Biochemist: Which surface of the citrate lyase acyl carrier protein from an Acholeplasmataceae bacterium does this antibody Fv cover? These are the sequences, numbered sequentially along each chain rather than by an antibody scheme.

Target: MKIGIAGSLESSDCLVRAEASDKLEIQIESTVFEFFGNQIRKVILSTLEELGIKAIKIHVNDKGALDYTIRSRLLAAARRMEAS

Starting Fv: VH: QVQLQESGPGLVKPSETLSLTCTVSGGSIGRYGQELGWIRQPPGKGLEWIGSILFGEVTSYNPSLKSRVTISVDTSKNQFSLKMNSMTAADTAVYYCARSDIKETGNTLSLYPFTFEYWGQGTLVTVSS VL: QSALTQPPSVSGAPGQRVAISCTGSSANIGAGDSVHWYQQLPRTAPKLLIYGNSERPSGVPDRFSGSQSGTSASLVITGLQPEDEADYFCQSFDSIVGGGVFGTGTKVTVL

Backbone model:
Amino acid sequence: MKIGIAGSLESSDCLVRAEASDKLEIQIESTVFEFFGNQIRKVILSTLEELGIKAIKIHVNDKGALDYTIRSRLLAAARRMEAS
Amino acid sequence: QVQLQESGPGLVKPSETLSLTCTVSGGSIGRYGQELGWIRQPPGKGLEWIGSILFGEVTSYNPSLKSRVTISVDTSKNQFSLKMNSMTAADTAVYYCARSDIKETGNTLSLYPFTFEYWGQGTLVTVSS
Amino acid sequence: QSALTQPPSVSGAPGQRVAISCTGSSANIGAGDSVHWYQQLPRTAPKLLIYGNSERPSGVPDRFSGSQSGTSASLVITGLQPEDEADYFCQSFDSIVGGGVFGTGTKVTVL
Repeated sequence: MKIGIAGSLESSDCLVRAEASDKLEIQIESTVFEFFGNQIRKVILSTLEELGIKAIKIHVNDKGALDYTIRSRLLAAARRMEAS
Repeated sequence: QVQLQESGPGLVKPSETLSLTCTVSGGSIGRYGQELGWIRQPPGKGLEWIGSILFGEVTSYNPSLKSRVTISVDTSKNQFSLKMNSMTAADTAVYYCARSDIKETGNTLSLYPFTFEYWGQGTLVTVSS
Repeated sequence: QSALTQPPSVSGAPGQRVAISCTGSSANIGAGDSVHWYQQLPRTAPKLLIYGNSERPSGVPDRFSGSQSGTSASLVITGLQPEDEADYFCQSFDSIVGGGVFGTGTKVTVL
């Protein structure tokens, strides 16, 4: 099973777990989900589009990360998943 | 409710290019959260996936057709299209457009790629001289 | 050349159980890719019947069930009804095609 993890649970960061899958499945936990949930979804989907990833299981635990941080952690998690 | 309708010529000459358009009503074509595809079925035969667009831009094509196929989206017209070059009699089929949306359940988004909930009624394309 | 193999036809009397097999390879079902099923009534578009091996979309009766094991999958129809007479296609992602491949199709006849 290929798994990649990146980031942390520190303030303004997010922890991203990526796992190989036959479907697209994205779970999001965020301290600011009620207000920024749609923005977080868009960042994740746009990042997957840029990477050409059609199927992946992702869990994001967000502690108020900026869009750039979410993108960077997802990229790193995906790369680590492929290397494992 | 989402509805899809194919439009285009029913007759195409050998070696010419097929152009089909799928018009979506009852829901917009967005940049994210959906899969759009084309599937064909020769008369009396099975289904063949032609190609798909994920998230508005990520394209995948059946390798057996890839050299002659282009799929595109026009969000301003709520349409997506199939262009297939160099048509032959073997390309005679009913052509379907199809769509699936990302499902949101609580904090989870999910989608099976290449799996379609919504289908047009299909349009027969005959390749004959 | 990837296709999922299905029997050309199966039949049963009303109320009976029929099963449709779908045989794949290590490039698709055998790699753990989920199996989806479509029902195609005469002269109509396919309709998604089962997805993710065993999940039913809203409106699909529970007499339709799906399962997967190894490189194969099965669609079971219990309590067969006249309106179930249709063609049935399985589908899975295939790594060689880089997309979805459909099965050869099974015609269900209600006697």

Structural biologist: It covers a strand, target L24 to I28, a helix face bearing R41, L45 and E49, and loops carrying D22, K23 and K54. VH CDR-H3 runs along the strand, making backbone hydrogen bonds, while CDR-H1 and CDR-H2 meet the helix and VL sits by target D22. All structures and binding outcomes here are computed predictions, and none has been measured.

Biochemist: The first candidate is VH E104→Y/T108→W. E104 forms a salt bridge with target R41, and T108 rests against target Q27. How does it fare?

Structural biologist: Predicted affinity is far lower than for the starting design, which remains the current lead. No reliable pose emerges, so the new contacts are unknown. Two large rings may crowd the loop where it meets the strand.

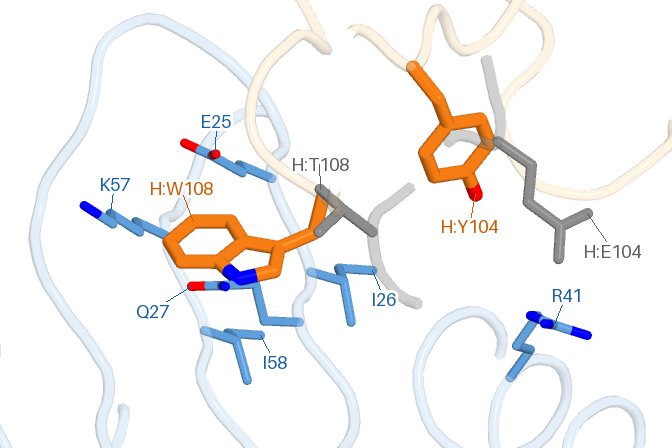
VH E104→Y/T108→W overlaid on the lead's pose near target Q27 and R41, with old side chains gray, new ones orange and target residues blue. Throughout, dashed lines are the polar contacts of just the one model drawn; only those that persist from model to model count as bonds in the text.

Biochemist: What about VH F55→W/Y112→D? F55 touches target L24, and Y112 lies against target K23.

Structural biologist: It ranks far lower, with no dependable placement. Aspartate might seem a natural partner for lysine, but it gives up a ring that can lie along the lysine's hydrocarbon stem. The bulkier tryptophan could equally be responsible.

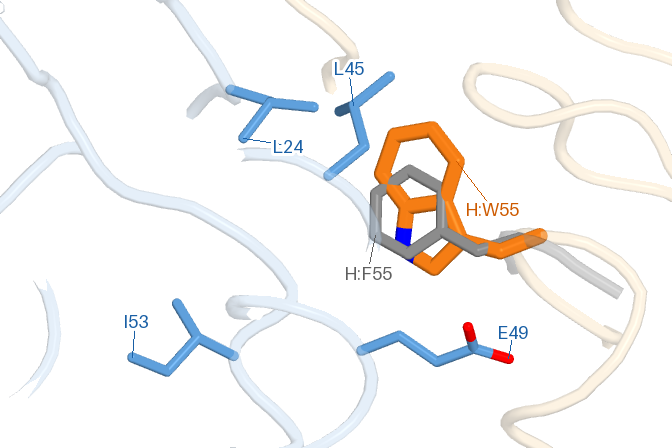
VH F55→W overlaid on the lead's pose beside target L24, L45 and E49.

Biochemist: Next is VH T108→I/P113→T, at the contacts with target Q27 and K23 respectively.

Structural biologist: Predicted affinity falls sharply, and the binding mode is uncertain. Proline restricts the backbone, so replacing it may loosen CDR-H3, though I cannot separate that from the isoleucine's effect.

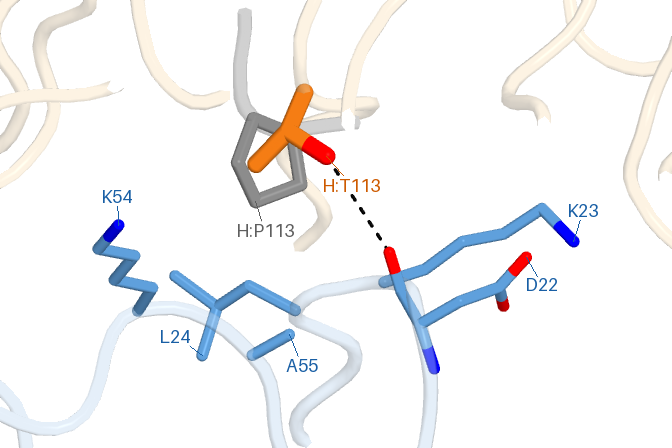
VH P113→T near target K23, K54 and A55.

Biochemist: And VH Y32→M/P113→D? Y32 lies on target L45 and S46, and P113 again borders target K23.

Structural biologist: This ranks far below the current lead, without a trustworthy pose. Methionine keeps hydrophobic character but lacks the flat ring and hydroxyl that meet the helix. Nearby lysines evidently do not ensure that an aspartate helps.

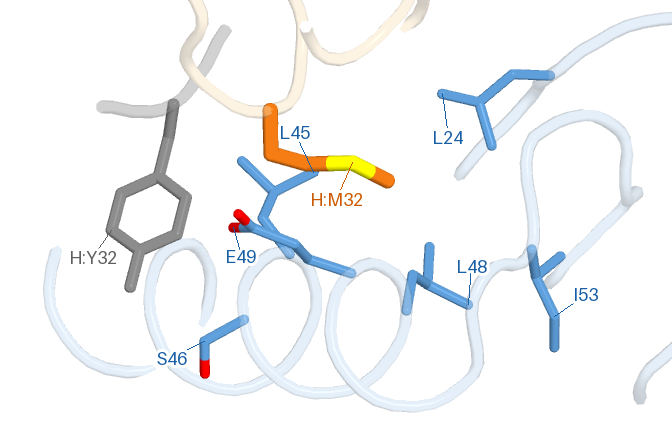
VH Y32→M beside target L45, S46 and E49.

Biochemist: VH I102→V/Y112→K trims the residue touching target L45 and replaces the ring against target K23. What happens?

Structural biologist: Predicted affinity is much lower, and the complex is poorly defined. Lysine could repel target K23, and valine has less reach for hydrophobic contact.

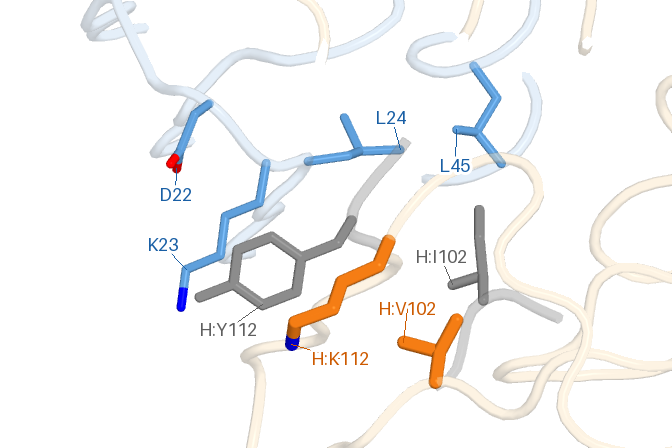
VH I102→V/Y112→K near target K23, L24 and L45.

Biochemist: Take VH L109→I/Y112→E. L109 makes a backbone hydrogen bond with target I26 and nestles against I26 and R41, while Y112 contacts target K23.

Structural biologist: It ranks much lower, again with no settled pose. Both charges have now appeared at VH 112 in losing pairs, which suggests that the ring matters more than charge. Isoleucine also branches closer to the backbone than leucine and may fit differently.

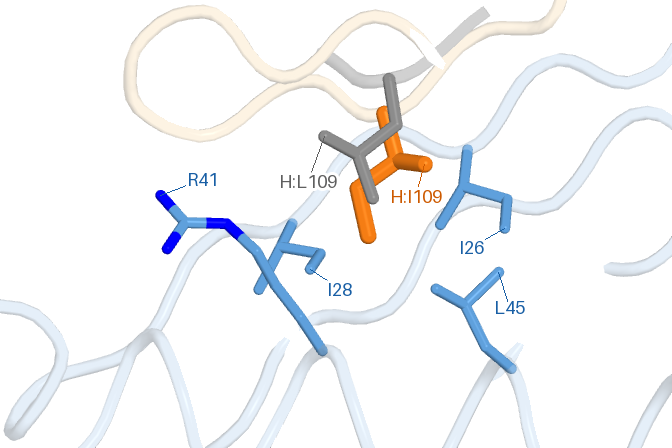
VH L109→I among target I26, I28, R41 and L45.

Biochemist: How about VH L109→W/S110→G? L109 sits between target I26 and R41, and S110 only grazes target L24 and E25.

Structural biologist: Predicted affinity falls a long way, and no clear arrangement is found. Tryptophan may be too large for that space, and glycine may make the paired strand too flexible.

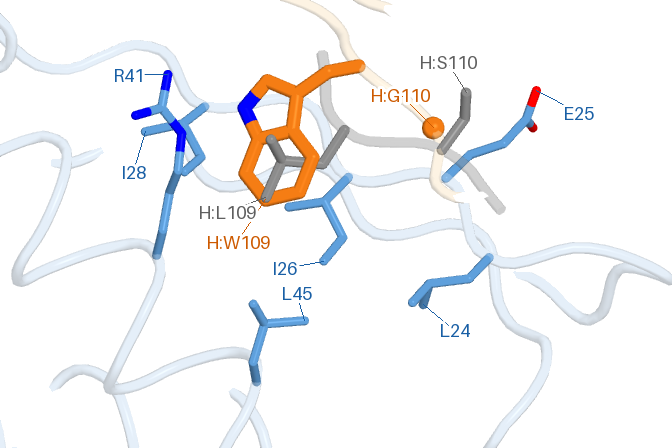
VH L109→W/S110→G near target L24, E25, I26 and R41.

Biochemist: Now VH Q34→N with VL F93→L. Neither original residue has a consistent contact with the target.

Structural biologist: Predicted affinity is far higher, and this becomes the current lead. VL L93 now touches target D22, while VH N34 still makes no lasting contact. Elsewhere, VH Y32 gains packing and a hydrogen bond with target E49, and VH E35 forms a salt bridge with target K54. The smaller side chains may let neighbouring loops settle closer, but neither substitution can be credited alone.

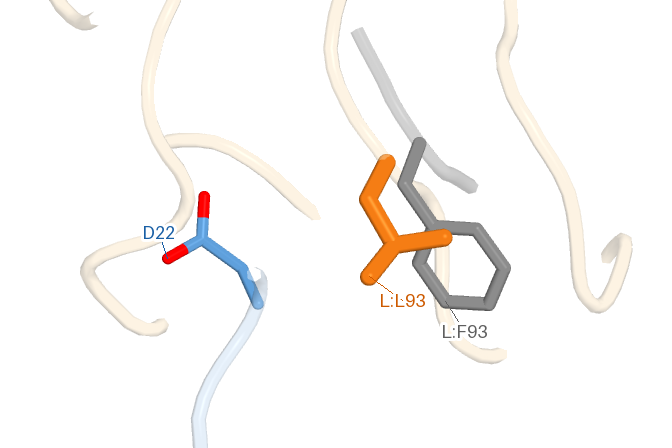
VL F93→L beside target D22.

Biochemist: On that new lead, what does VH S52→P/Y112→H do? S52 hydrogen-bonds to target K54, and Y112 now touches target D22 and K23.

Structural biologist: It ranks far lower and cannot be placed reliably. Proline removes the serine hydroxyl and may distort CDR-H2. Histidine keeps a ring, but a smaller, more polar one.

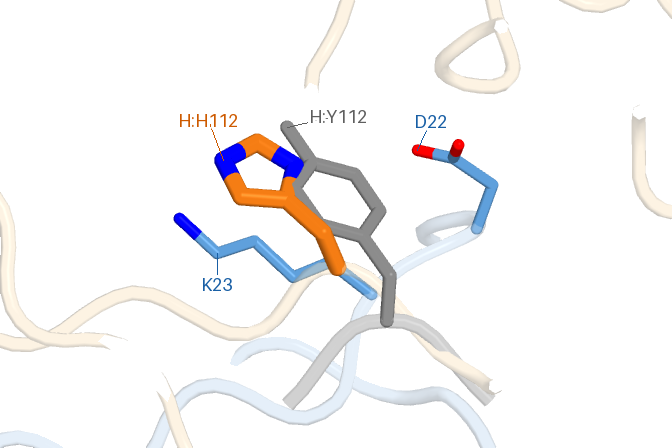
VH Y112→H overlaid on the lead's pose near target D22 and K23.

Biochemist: Consider VH Y32→K/P113→L. Y32 covers target L45, S46 and E49 and hydrogen-bonds to E49, while P113 tucks against target K23, K54 and A55.

Structural biologist: Predicted affinity is far lower, with the pose unresolved. Lysine could in principle pair with target E49, but it would cover the helix less well than a ring. Leucine lacks proline's backbone constraint.

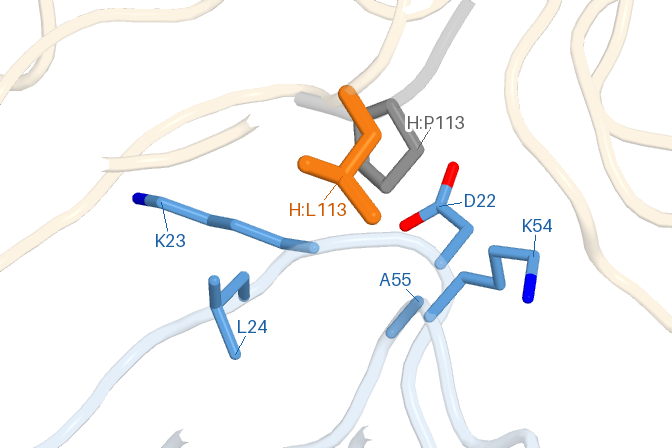
VH P113→L near target K23, K54 and A55.

Biochemist: What of VH S60→T/I102→T? S60 hydrogen-bonds to target K54, and I102 now just brushes target L24.

Structural biologist: That pair ranks much lower and gives no convincing complex. Threonine retains a hydroxyl at VH 60, and I102 makes little contact, so the contacts do not readily explain so large a loss.

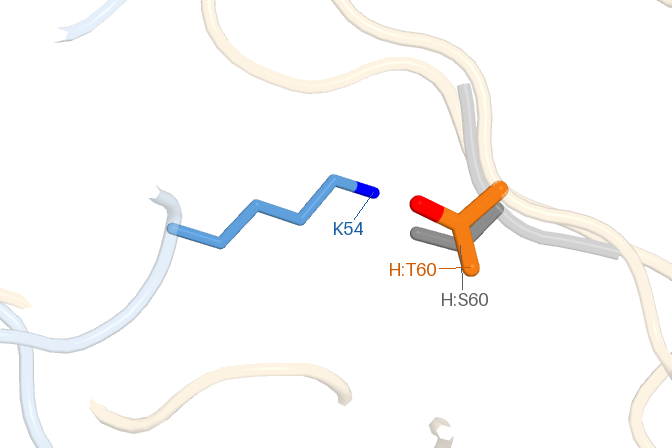
VH S60→T overlaid on the lead's pose beside target K54.

Biochemist: Then VH T108→L/P113→V. T108 skims target E25, I26 and Q27, and P113 meets target K23, K54 and A55.

Structural biologist: Predicted affinity falls steeply, and the geometry is uncertain. Polar, charged and hydrophobic replacements for P113 have all accompanied losses. That fits a need for proline's shape, although each came with another substitution.

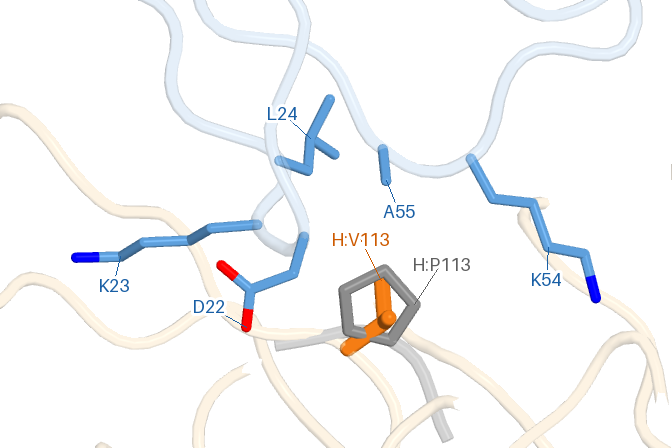
VH P113→V overlaid on the lead's pose near target K23, K54 and A55.

Biochemist: VH L109→I/S110→T is chemically conservative. L109 bonds to the backbone of target I26 and touches I26, R41 and L45, while S110 lightly meets target K23 to E25.

Structural biologist: It ranks far lower. I109 keeps the backbone bond and the contacts with target I26 and R41 but loses L45, and T110 remains marginal. VH R31 loses its salt bridge to target E49, and VH Y32 its hydrogen bond to that residue. A new salt bridge from VH E57 to target K42 apparently does not compensate. I infer that altered branching in the loop shifts how the Fv sits on the helix.

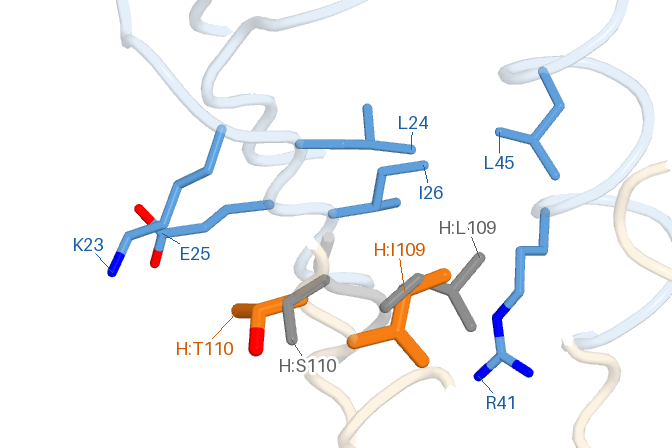
VH L109→I/S110→T near target L24, E25, I26, R41 and L45.

Biochemist: And VH L111→I/Y112→G? L111 touches target L24 and hydrogen-bonds to its backbone, and Y112 contacts target D22 and K23.

Structural biologist: Predicted affinity is much lower, with no credible pose. Glycine removes the ring entirely, and isoleucine might disturb the strand pairing next door.

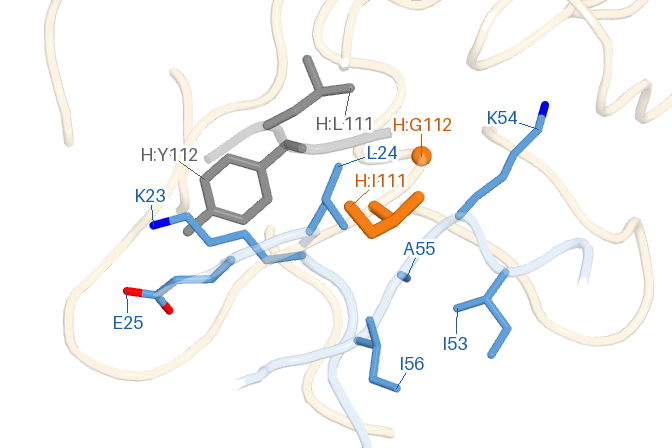
VH L111→I/Y112→G overlaid on the lead's pose near target K23, L24 and E25.

Biochemist: What about VH V58→Y/L109→D? V58 lies against target E49, G52 and K54, with a backbone hydrogen bond to K54, and L109 sits among target I26, R41 and L45.

Structural biologist: It ranks far beneath the current lead, and its contacts cannot be assigned. Aspartate would put a charge against hydrophobic target I26 and L45, a cost that R41 may not repay. Tyrosine may also overfill the valine's place.

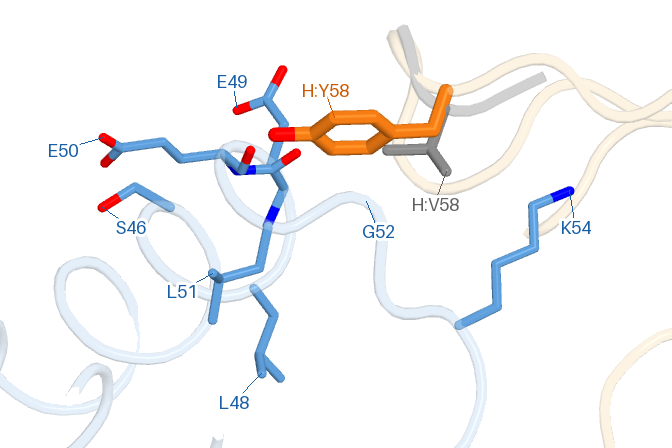
VH V58→Y overlaid on the lead's pose near target E49, G52 and K54.

Biochemist: Next, VH E104→Q with VL D33→Y. E104 has the salt bridge to target R41, and D33 touches target D22, placing like charges together.

Structural biologist: Predicted affinity rises greatly, making this the current lead. VL Y33 rests against target D22 without the repulsion, while VH Q104 makes only glancing contact with target R41. VH I102 gains firmer contact with target L24, and VH Y112 loses target D22. Relief of the charge clash is a plausible reason, though it is not isolated. The R41 salt bridge is dispensable in this combination.

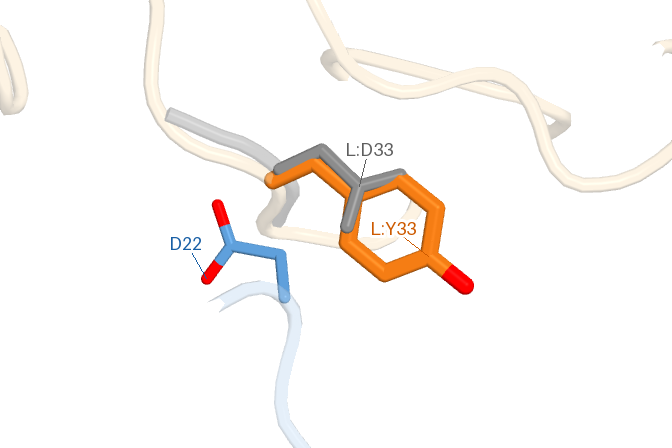
VL D33→Y beside target D22.

Biochemist: From there, how does VH I102→V/Y112→N fare? I102 sits against target L24, and Y112 against target K23.

Structural biologist: Predicted affinity is far lower. V102 has no persistent contact, and N112 scarcely reaches target K23. VH Y32 moves from target L45 and S46 to N38 and R41, and the VH R31 salt bridge to target E49 disappears. Shortening both side chains seems to let the Fv slide along the helix.

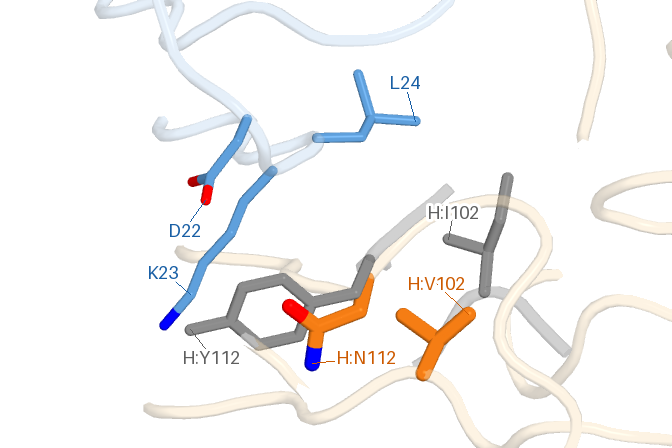
VH I102→V/Y112→N near target D22, K23 and L24.

Biochemist: And VH F55→N/N107→Y? F55 contacts target L24, L45, L48 and E49. N107 touches target I28 and F33, bonding to the I28 backbone through both its backbone and its side chain.

Structural biologist: It ranks lower, a clear but more moderate loss. N55 retains only target L45. Y107 keeps the backbone bond and the contact with target F33, but loses the side-chain bond and packing with I28. VH R31 and Y32 also lose helix contacts. Probably the leucine patch needs a hydrophobic partner and the strand edge suits a small amide, but their contributions are not separated.

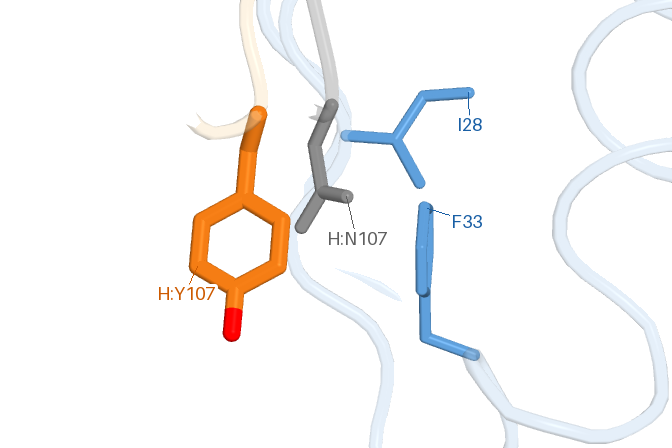
VH N107→Y beside target I28 and F33.

Biochemist: Which design is best overall?

Structural biologist: The one carrying VH Q34→N/E104→Q and VL D33→Y/F93→L. Its predicted affinity is far higher than at the start, and its modelled interface is confident.

Final Fv: VH: QVQLQESGPGLVKPSETLSLTCTVSGGSIGRYGNELGWIRQPPGKGLEWIGSILFGEVTSYNPSLKSRVTISVDTSKNQFSLKMNSMTAADTAVYYCARSDIKQTGNTLSLYPFTFEYWGQGTLVTVSS VL: QSALTQPPSVSGAPGQRVAISCTGSSANIGAGYSVHWYQQLPRTAPKLLIYGNSERPSGVPDRFSGSQSGTSASLVITGLQPEDEADYFCQSLDSIVGGGVFGTGTKVTVL

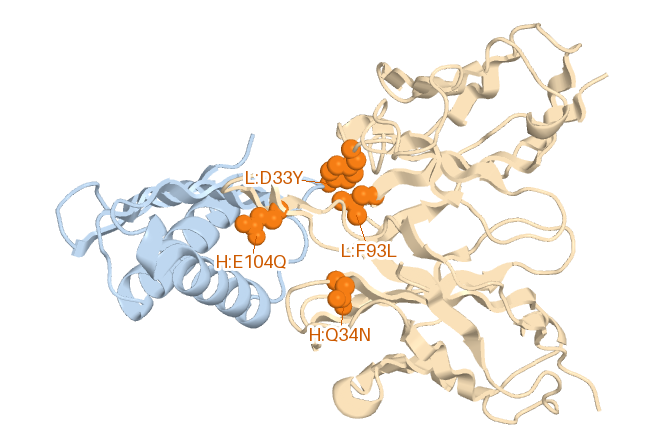
The final complex, with the target pale blue, the binder pale orange and side chains that differ from the start as orange spheres.

Biochemist: So what does this target want from a binder?

Structural biologist: The predictions favor a CDR-H3 that pairs with the target strand, with VH N107, L109 and L111 bonding to the backbone of target I28, I26 and L24. That means a small amide at VH 107, leucines at 109 and 111, and tyrosine and proline at 112 and 113 against target K23. The target's L24, L45 and L48 patch suits hydrophobic partners, chiefly VH F55, helped by I102 and L109. Target E49 takes a salt bridge from VH R31 and a hydrogen bond from Y32, while target K54 takes an acid at VH 35 and serines at 52 and 60. Near target D22, uncharged VL Y33 and L93 are favored.

The predictions argue against an acid beside target D22, charge among the hydrophobic contacts, and replacing VH Y112 or P113. Even conservative changes along the paired strand accompany large losses. Because all substitutions came in pairs, these preferences for single positions remain inferences.